Target, a DUF4375 domain-containing protein from Flavobacteriales: MENKYSKYSDDILIQMMENGLDLDENMFEVLTELGIRKHPKTKDYCIRSLYRDLGYDEYFVSSAFSTLYSIDENEAILFAKNNYEKFHGNALKTLLSELWIDSKIYKENPKKVELVKLLKQYLVTLPKEQIIGIQDDYSEFMNVYKNI

Starting binder, a 64-residue minibinder: MNPTLQKALDVYHEFREYKDNNPDPDYDIVKGFKEELKSLYWQAPPDKQEAVRKMLRGVNIALN

Modelled complex:
């Protein structure tokens, strides 16, 4: 359950993010650890990653979005509202899971409700094969938000 | 929804309500939520553990 990067200093984690030493898979775990520590550079790394990598690296984008959602929910909601059609595969799965896990707490947040409505309309337009790959989170999302 | 996952979700929502109402949350209270979610993680079917792991991340952030 502990991230393997929990033993490294902040300076080393920042160096890993800036230099991209272990491209892709290791960077998403480094970003997750920085988020858990509430490191002040974390938000900028998330935003930079989302604008650069959305549509290209669904796993790193998933970590960046989850991290951003955890540290600045309103910024994550705004990004998703403007970009949800670019979320594919694991990134889309993550977008749905962050929203359905959080469903009871902020159903009265107008921006979150707006995003949920947009996603419900969007998901019904997707080819069946795209839904199959995210079926568990699709089903939970549609169930918890069935009355919106 | 799987019953263990539903229990974990209920615990997580109690944690979020506590955190949202307490800007300086008590470490021991948050640690209690973490331990309860850890127990539910090990009880959950493997395909539901990822969701509980995401809940644990939120609690770990509050501990730091």
């Amino acid at each position: 359950m502990e991230n393997k990067y929990s033993k490294y200093s902040d300076d080393i984690l920042i160096q890993m993010m800036e230099n991209g030493l272990d491209l892709d898979e290791n960077m998403f775990e480094v970003l997750t650890e920085l988020g858990i520590r509430k490191h002040p550079k974390t938000k900028d790394y998330c935003i930079r990653s989302l604008y650069r990598d959305l549509g290209y690296d669904e796993y790193f984008v998933s970590s960046a979005f989850s991290t951003l959602y955890s540290i600045d929910e309103n910024e994550a909601i705004l990004f998703a509202k403007n970009n949800y059609e670019k979320f594919h595969g694991n990134a889309l799965k993550t977008l749905l899971s962050e929203l359905w896990i959080d469903s009871k707490i902020y159903k009265e947040n107008p921006k979150k409700v707006e995003l949920v409505k947009l996603l419900k309309q969007y998901l019904v337009t997707l080819p069946k094969e795209q839904i199959i790959g995210i079926q568990d989170d699709y089903s939970e999302f549609m169930n918890v938000y069935k009355n919106i | 929804m799987n019953p263990t996952l539903q229990k974990a979700l209920d615990v997580y929502h109690e944690f979020r309500e506590y955190k949202d109402n307490n800007p300086d949350p008590d470490y021991d209270i948050v640690k209690g939520f973490k331990e309860e979610l850890k127990s539910l993680y090990w009880q959950a079917p493997p395909d539901k553990q990822e969701a509980v792991r995401k809940m644990l991340r939120g609690v770990n952030i509050a501990l730091n």

The site on the target was mostly helical. It ran from Thr32, Gly35, Ile36, Arg37 and Lys38, across the stretch from Ser66 to Ile71, to a region where nonpolar Trp100 and Ile101 lay among acidic Glu98 and Asp102. The target's Met1, Glu2, Lys104, Ile105, Asp136 and Glu140 also bordered the binder, which approached mainly with its first and third helices. All structures and binding effects here were predicted by computation, and none was measured.

The I61T mutant was a poorer predicted binder than the starting design. In the binder's third helix, Ile61 had rested against the target's Ile36 and Lys38, with a backbone hydrogen bond to the latter. With threonine, the binder could not be placed reliably. A smaller, polar side chain probably covered this greasy spot less well. The starting design remained the parent sequence.

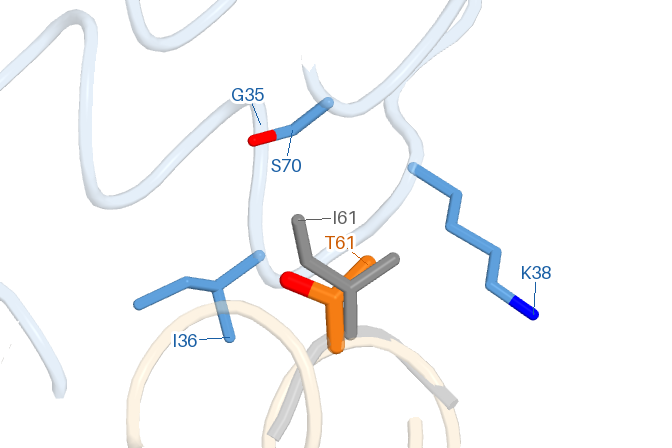
I61T laid onto the earlier design's pose near target Gly35, Ile36, Lys38 and Ser70, with the old side chain gray, the new one orange and target residues blue. Dashes in these pictures mark polar contacts in a single prediction; some don't hold up in repeat predictions, and the text doesn't count them.

Predicted binding was much stronger with E50D, G58K and N64H together. Gly58, in the third helix, had offered the target nothing, whereas lysine lay against the target's Ser70 and formed a salt bridge with its Glu98. In the binder's tail, His64 gave up the hydrogen bond from Asn64 to the backbone of target Ile36, but touched both Ile36 and Arg37. Glu50 had only grazed target Lys93, and Asp50 had no lasting partner. Elsewhere, binder Met1 reached target Glu140, and binder Lys54 settled against Thr94 and Ser97. The new charge pair was a plausible source of the gain, though no swap was tested alone. This mutant became the parent sequence.

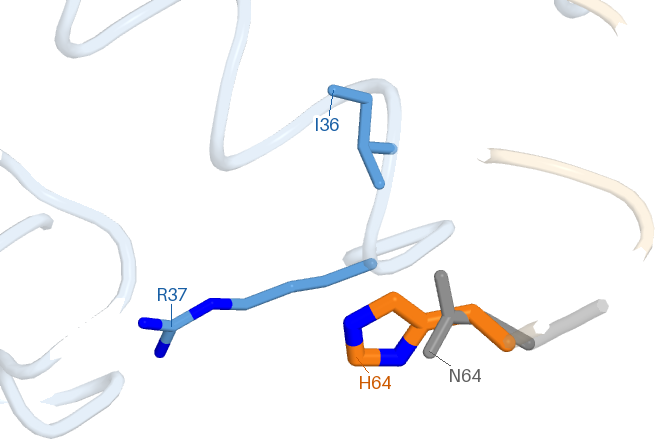
N64H beside target Ile36 and Arg37.

D47S was favored by the calculation. Asp47, in the third helix, had held its negative charge close to the target's Asp136, while the small, neutral serine only brushed that residue. Relief of charge repulsion was the likely benefit, and it came even though binder Arg57 stopped resting against target Ser66. The swap was carried forward.

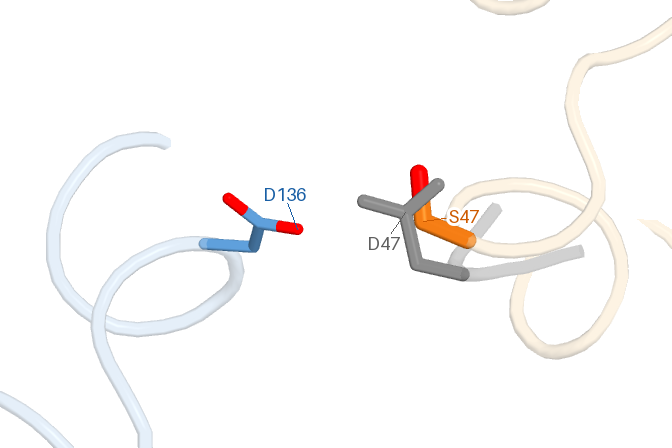
D47S beside target Asp136.

Combining R16D, K48R and I61V gave a far poorer predicted binder, with no dependable placement on the target. In the parent sequence, Arg16 of the first helix paired with target Asp102 and touched Ile105, so aspartate would have set acid against acid. Arginine preserved the charge that Lys48 used to pair with target Asp136. Valine shortened the side chain that had met the target's Ile36, Lys38 and Ser70. The charge reversal looked the harshest change, but its share was not isolated. The swaps were discarded.

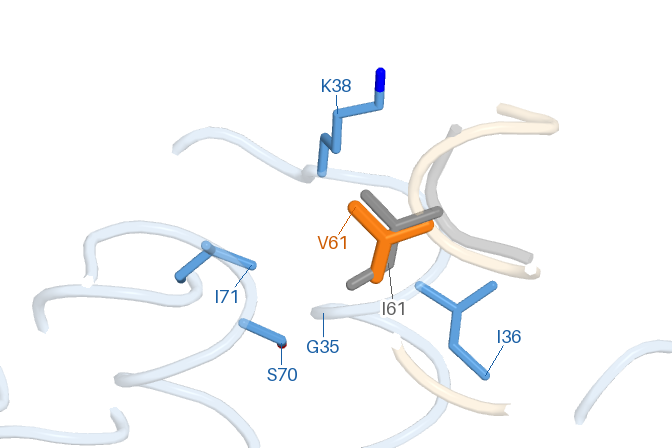
I61V among target Gly35, Ile36, Lys38, Ser70 and Ile71.

The calculation strongly disfavored S47D, K54Y and H64N as a set, and the parent sequence stood. The position of this mutant on the target was uncertain. It restored the acid near target Asp136 and removed the histidine that had touched Ile36 and Arg37. It also replaced third-helix Lys54, which had hydrogen-bonded to target Ser97 and stretched along Thr94, Glu98 and Ile101. A stiff, uncharged ring may have suited that space less well than a flexible, positive chain.

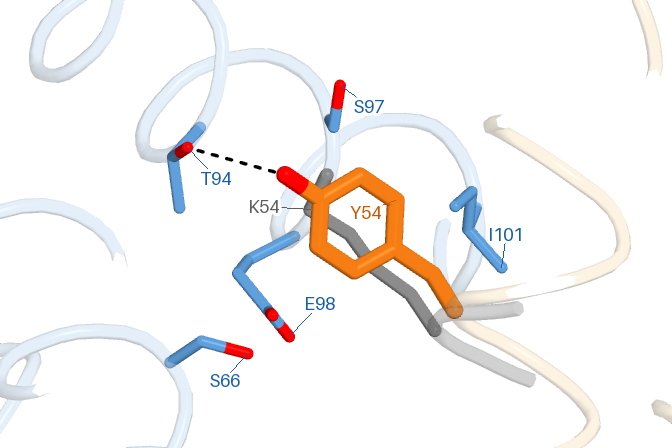
K54Y among target Ser66, Thr94, Ser97, Glu98 and Ile101.

With R53P, predicted binding was weaker, and the swap was dropped. Neither residue engaged the target consistently. Proline lacks the backbone NH that a helix needs, however, so it may have distorted the third helix. In keeping with that, neighboring Lys54 lost touch with target Ile101, while binder Arg57 returned to target Ser66.

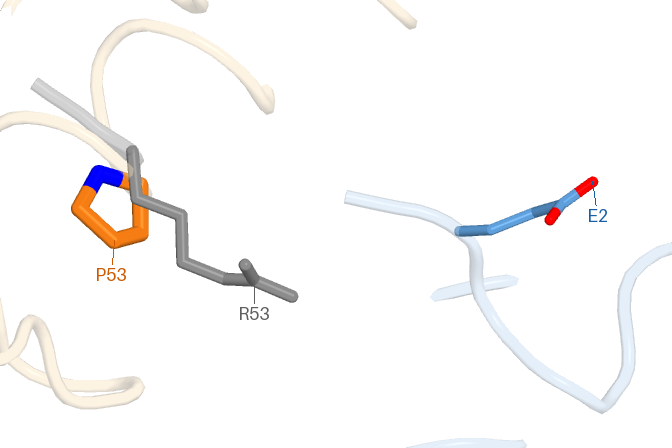
R53P shown with target Glu2.

The double mutant L9Y and R53K was a much poorer predicted binder and was set aside. No trustworthy binding arrangement emerged for it. Leu9, in the first helix, had nestled against the target's Trp100 and Ile101, where a larger tyrosine with a polar tip may not have fitted. R53K kept the charge at a position with no regular target partner, so suspicion fell more on L9Y, without proof.

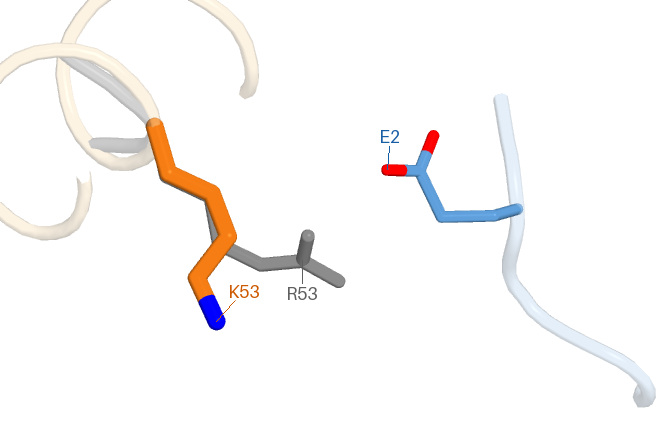
R53K laid onto the earlier design's pose, with target Glu2.

R16S, K48P and N60D together made predicted binding much weaker, leaving the complex poorly defined and the parent sequence unchanged. Serine could not supply the salt bridge from Arg16 to target Asp102 and was probably too short to reach Ile105. Proline removed the charge paired with target Asp136 and risked disturbing the third helix. Aspartate added a charge where Asn60 had leaned on the target's nonpolar Ile36. Any of these could have contributed.

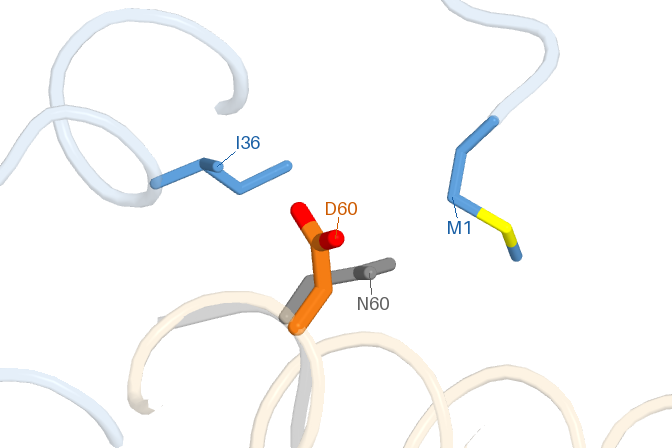
N60D laid onto the earlier design's pose, with target Met1 and Ile36.

K34Y left predicted binding essentially unchanged. Lys34, in the second helix, had no persistent partner in this parent sequence. Tyrosine made a hydrogen bond to the backbone of the target's Met1, while binder Lys58 no longer lay against target Ser70. The gain and loss may have cancelled, or a bond to a chain end may have been worth little. Lysine was retained.

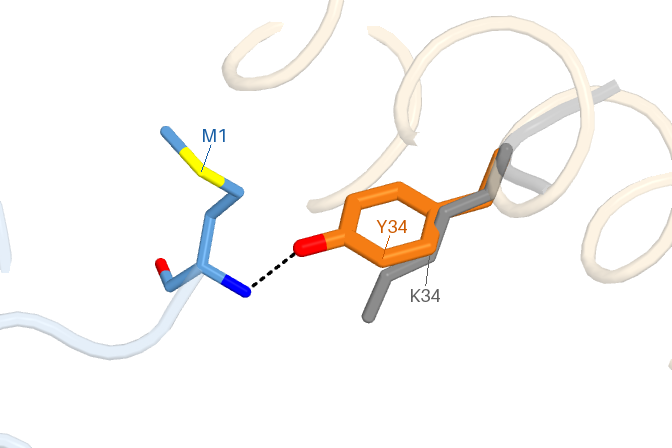
K34Y beside target Met1.

Pairing P25L with R57M produced a far better predicted binder. In the third helix, Arg57 had touched target Thr32 and hydrogen-bonded to Ser66 and Thr67. Methionine traded those bonds for close contact with Thr32, Gly35, Thr67 and Ser70, suggesting that this patch of small residues suited a flexible nonpolar chain. Binder Lys58 gained a hydrogen bond to target Ser70, although Ile61 lost its backbone bond to target Lys38. Position 25, in a binder loop, had no stable target contact before or after, but an effect through the fold could not be excluded. Both swaps entered the parent sequence.

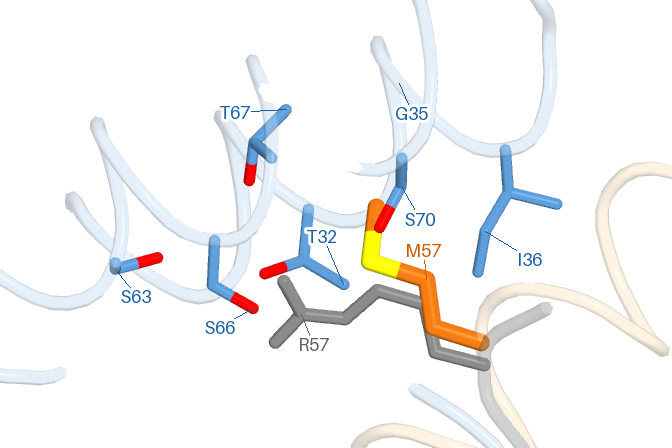
R57M among target Thr32, Gly35, Ile36, Ser63, Ser66, Thr67 and Ser70.

The mutant carrying Y12L, K38M and Y41I was heavily disfavored by the calculation and was not kept. First-helix Tyr12 had lain against target Ile101, which leucine scarcely reached. In the second helix, Met38 made fuller contact with the target's Met1 than lysine had, but Ile41 lost the hold that Tyr41 had there. Binder Trp42 also left that methionine, His13 lost its hydrogen bond to the Ile101 backbone, and Arg16 slipped off Ile105. New contacts from binder Ser47, Met55 and Lys58 to target Asp136, Trp100 and Ile101, respectively, did not compensate. Removing the aromatic rings may have shifted the whole interface.

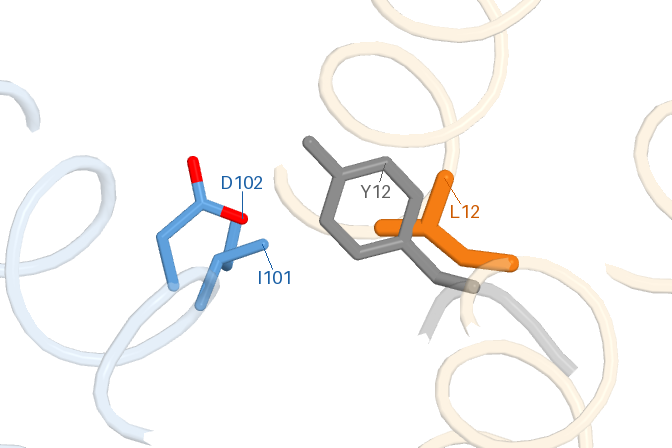
Y12L beside target Ile101 and Asp102.

Predicted binding weakened with K38H, Y41E and K58R, so the parent sequence stayed. Neither His38 nor Glu41 held the target's Met1, and binder Trp42 lost it too. Arg58 kept the salt bridge to target Glu98 and added one to Asp102, but left Ser70 for Tyr69. Binder Tyr12 also gained a hydrogen bond to Asp102. The extra polar contacts apparently failed to offset the losses at target Met1 and Ser70.

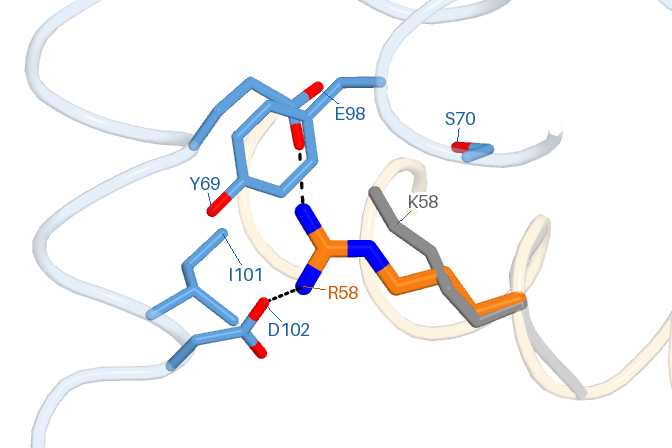
K58R among target Tyr69, Ser70, Glu98, Ile101 and Asp102.

M1H with H13M gave much weaker predicted binding and was rejected. The binder's Met1 had lain against target Trp100 and Glu140, whereas histidine only skimmed Glu140. In the first helix, Met13 still touched target Lys104, but its side chain could not replace the hydrogen bond from His13 to the Ile101 backbone. Binder Arg16 also lost target Ile105, and binder Asp20 came close to the like-charged target Glu108. Either swap might have loosened the grip around Trp100 and Ile101.

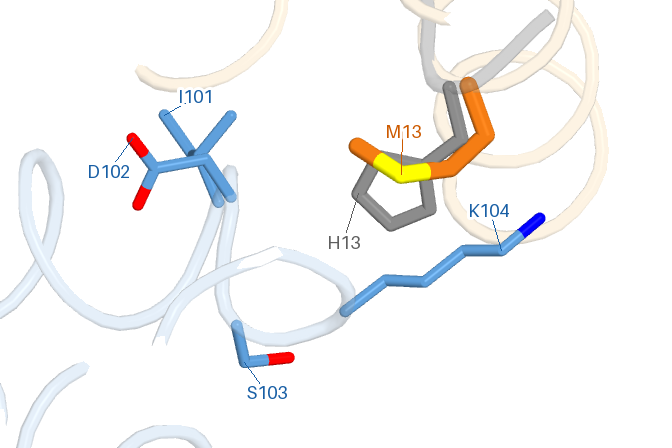
H13M beside target Ile101, Asp102, Ser103 and Lys104.

The combination of H13T, K34R and K58R was a poorer predicted binder and went no further. Thr13 stayed against target Lys104 without the bond to the Ile101 backbone. Arg34 lacked the salt bridge that Lys34 made to target Glu2 in this parent sequence. Arg58 again abandoned Ser70 and paired with Glu98 and Asp102, also touching Tyr69 and Ile101 and hydrogen-bonding to the Glu98 backbone. Meanwhile, binder Lys54 lost target Ile101. A well-connected arginine was again not enough, though its own effect remained unknown.

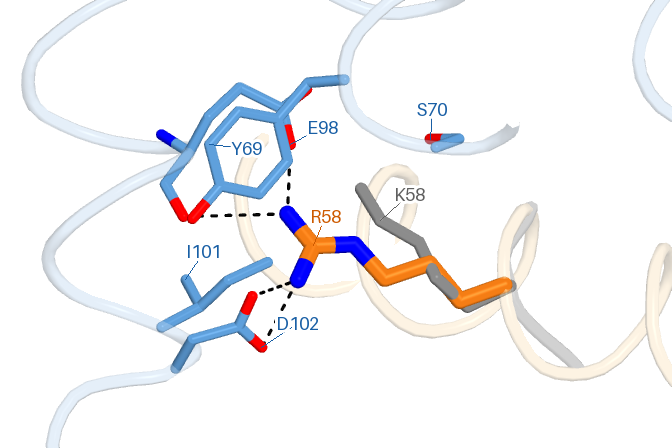
K58R with target Tyr69, Ser70, Glu98, Ile101 and Asp102.

L9I alone was disfavored by the calculation. Leucine had spanned the target's Trp100 and Ile101, but isoleucine met only Trp100. The two are equal in size and both nonpolar, so shape probably mattered, since isoleucine branches closer to the backbone. Leu9 stayed.

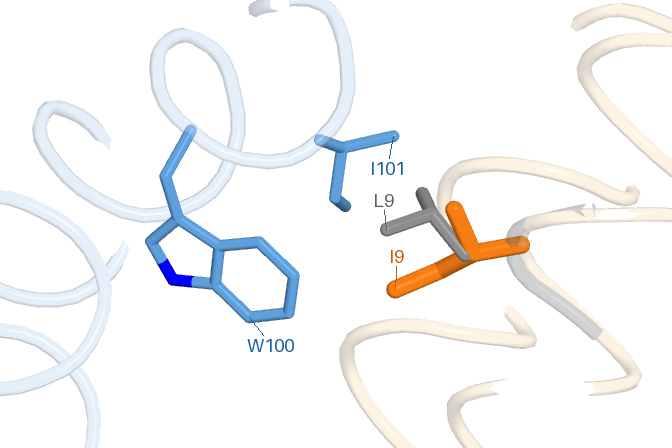
L9I beside target Trp100 and Ile101.

When L9I was joined by K34P, predicted binding was far weaker than for the parent sequence. Ile9 again missed target Ile101, and Pro34 lost the salt bridge to target Glu2. Binder Met57 came away from target Gly35 and Lys58 eased off Ser70, although Ile61 gained contact with Gly35 and a backbone bond to target Lys38. The larger drop than with L9I alone pointed to the proline. Because tyrosine had been tolerated here in an earlier parent sequence, strain in the second helix seemed likelier than lost charge alone. Neither swap was kept.

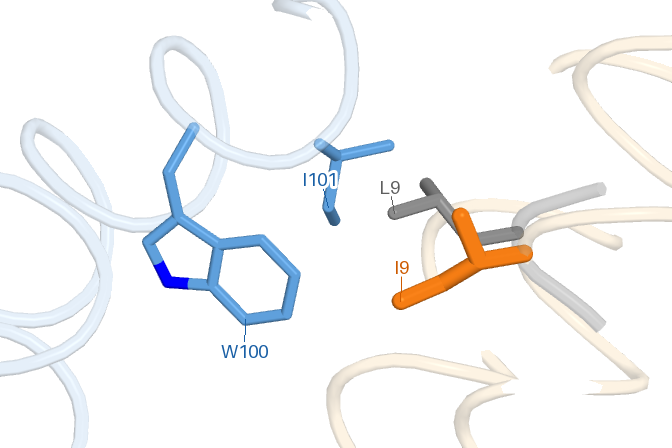
L9I with target Trp100 and Ile101.

L56A made a poorer predicted binder and was not adopted. Third-helix Leu56 had been at the fringe of the target's Met1. Alanine made fuller contact with it, while binder Trp42 lost it and Lys58 picked up target Tyr69. These contacts did not clearly explain the result, though leucine may have supported the binder's own fold.

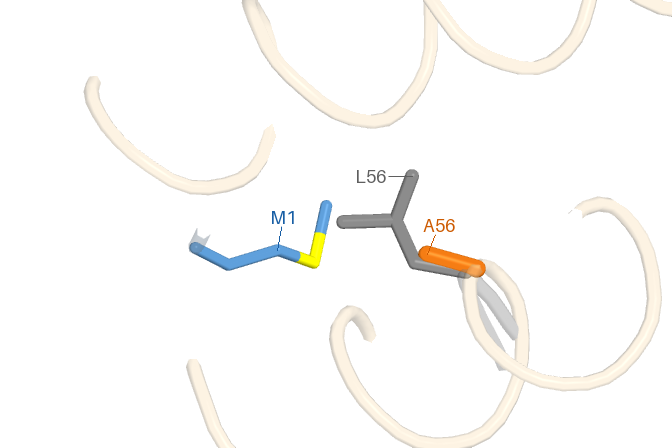
L56A beside target Met1.

The best design overall carried P25L, D47S, E50D, R57M, G58K and N64H. It was a far better predicted binder than the starting design, with a confidently modelled interface.

Final binder: MNPTLQKALDVYHEFREYKDNNPDLDYDIVKGFKEELKSLYWQAPPSKQDAVRKMLMKVNIALH

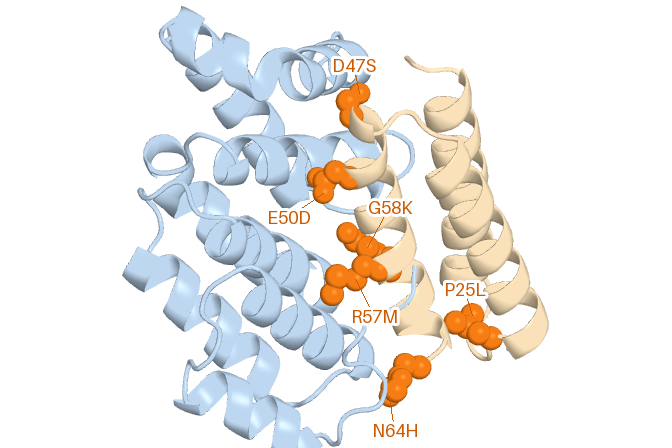
The whole final complex, with the target pale blue, the binder pale orange and the side chains that differ from the start as orange spheres.

The predictions favored a binder that covered the target's Trp100 and Ile101 with well-fitted nonpolar side chains. Leucine was preferred to isoleucine at binder position 9, supported by Met1, Leu5, Tyr12, Ala51 and Met55, with His13 bonding to the target backbone. Around this core, the best design set Arg16, Lys48 and Lys58 against target Asp102, Asp136 and Glu98, respectively, laid Lys54 along Thr94 and Ser97, and kept position 47 neutral. Toward target Thr32, Ile36 and Ser70, the favored designs used nonpolar Met57 and Ile61, flanked by Asn60 and His64, while Tyr41 and Trp42 held the target's Met1. Support was most direct at positions 9, 47 and 61, where single swaps changed the outcome, and the other interface preferences rested on contacts and combined swaps. The calculations argued against an acid near target Asp136, prolines within the helices, trimming Leu56 or Ile61, and trading close nonpolar contact for extra salt bridges.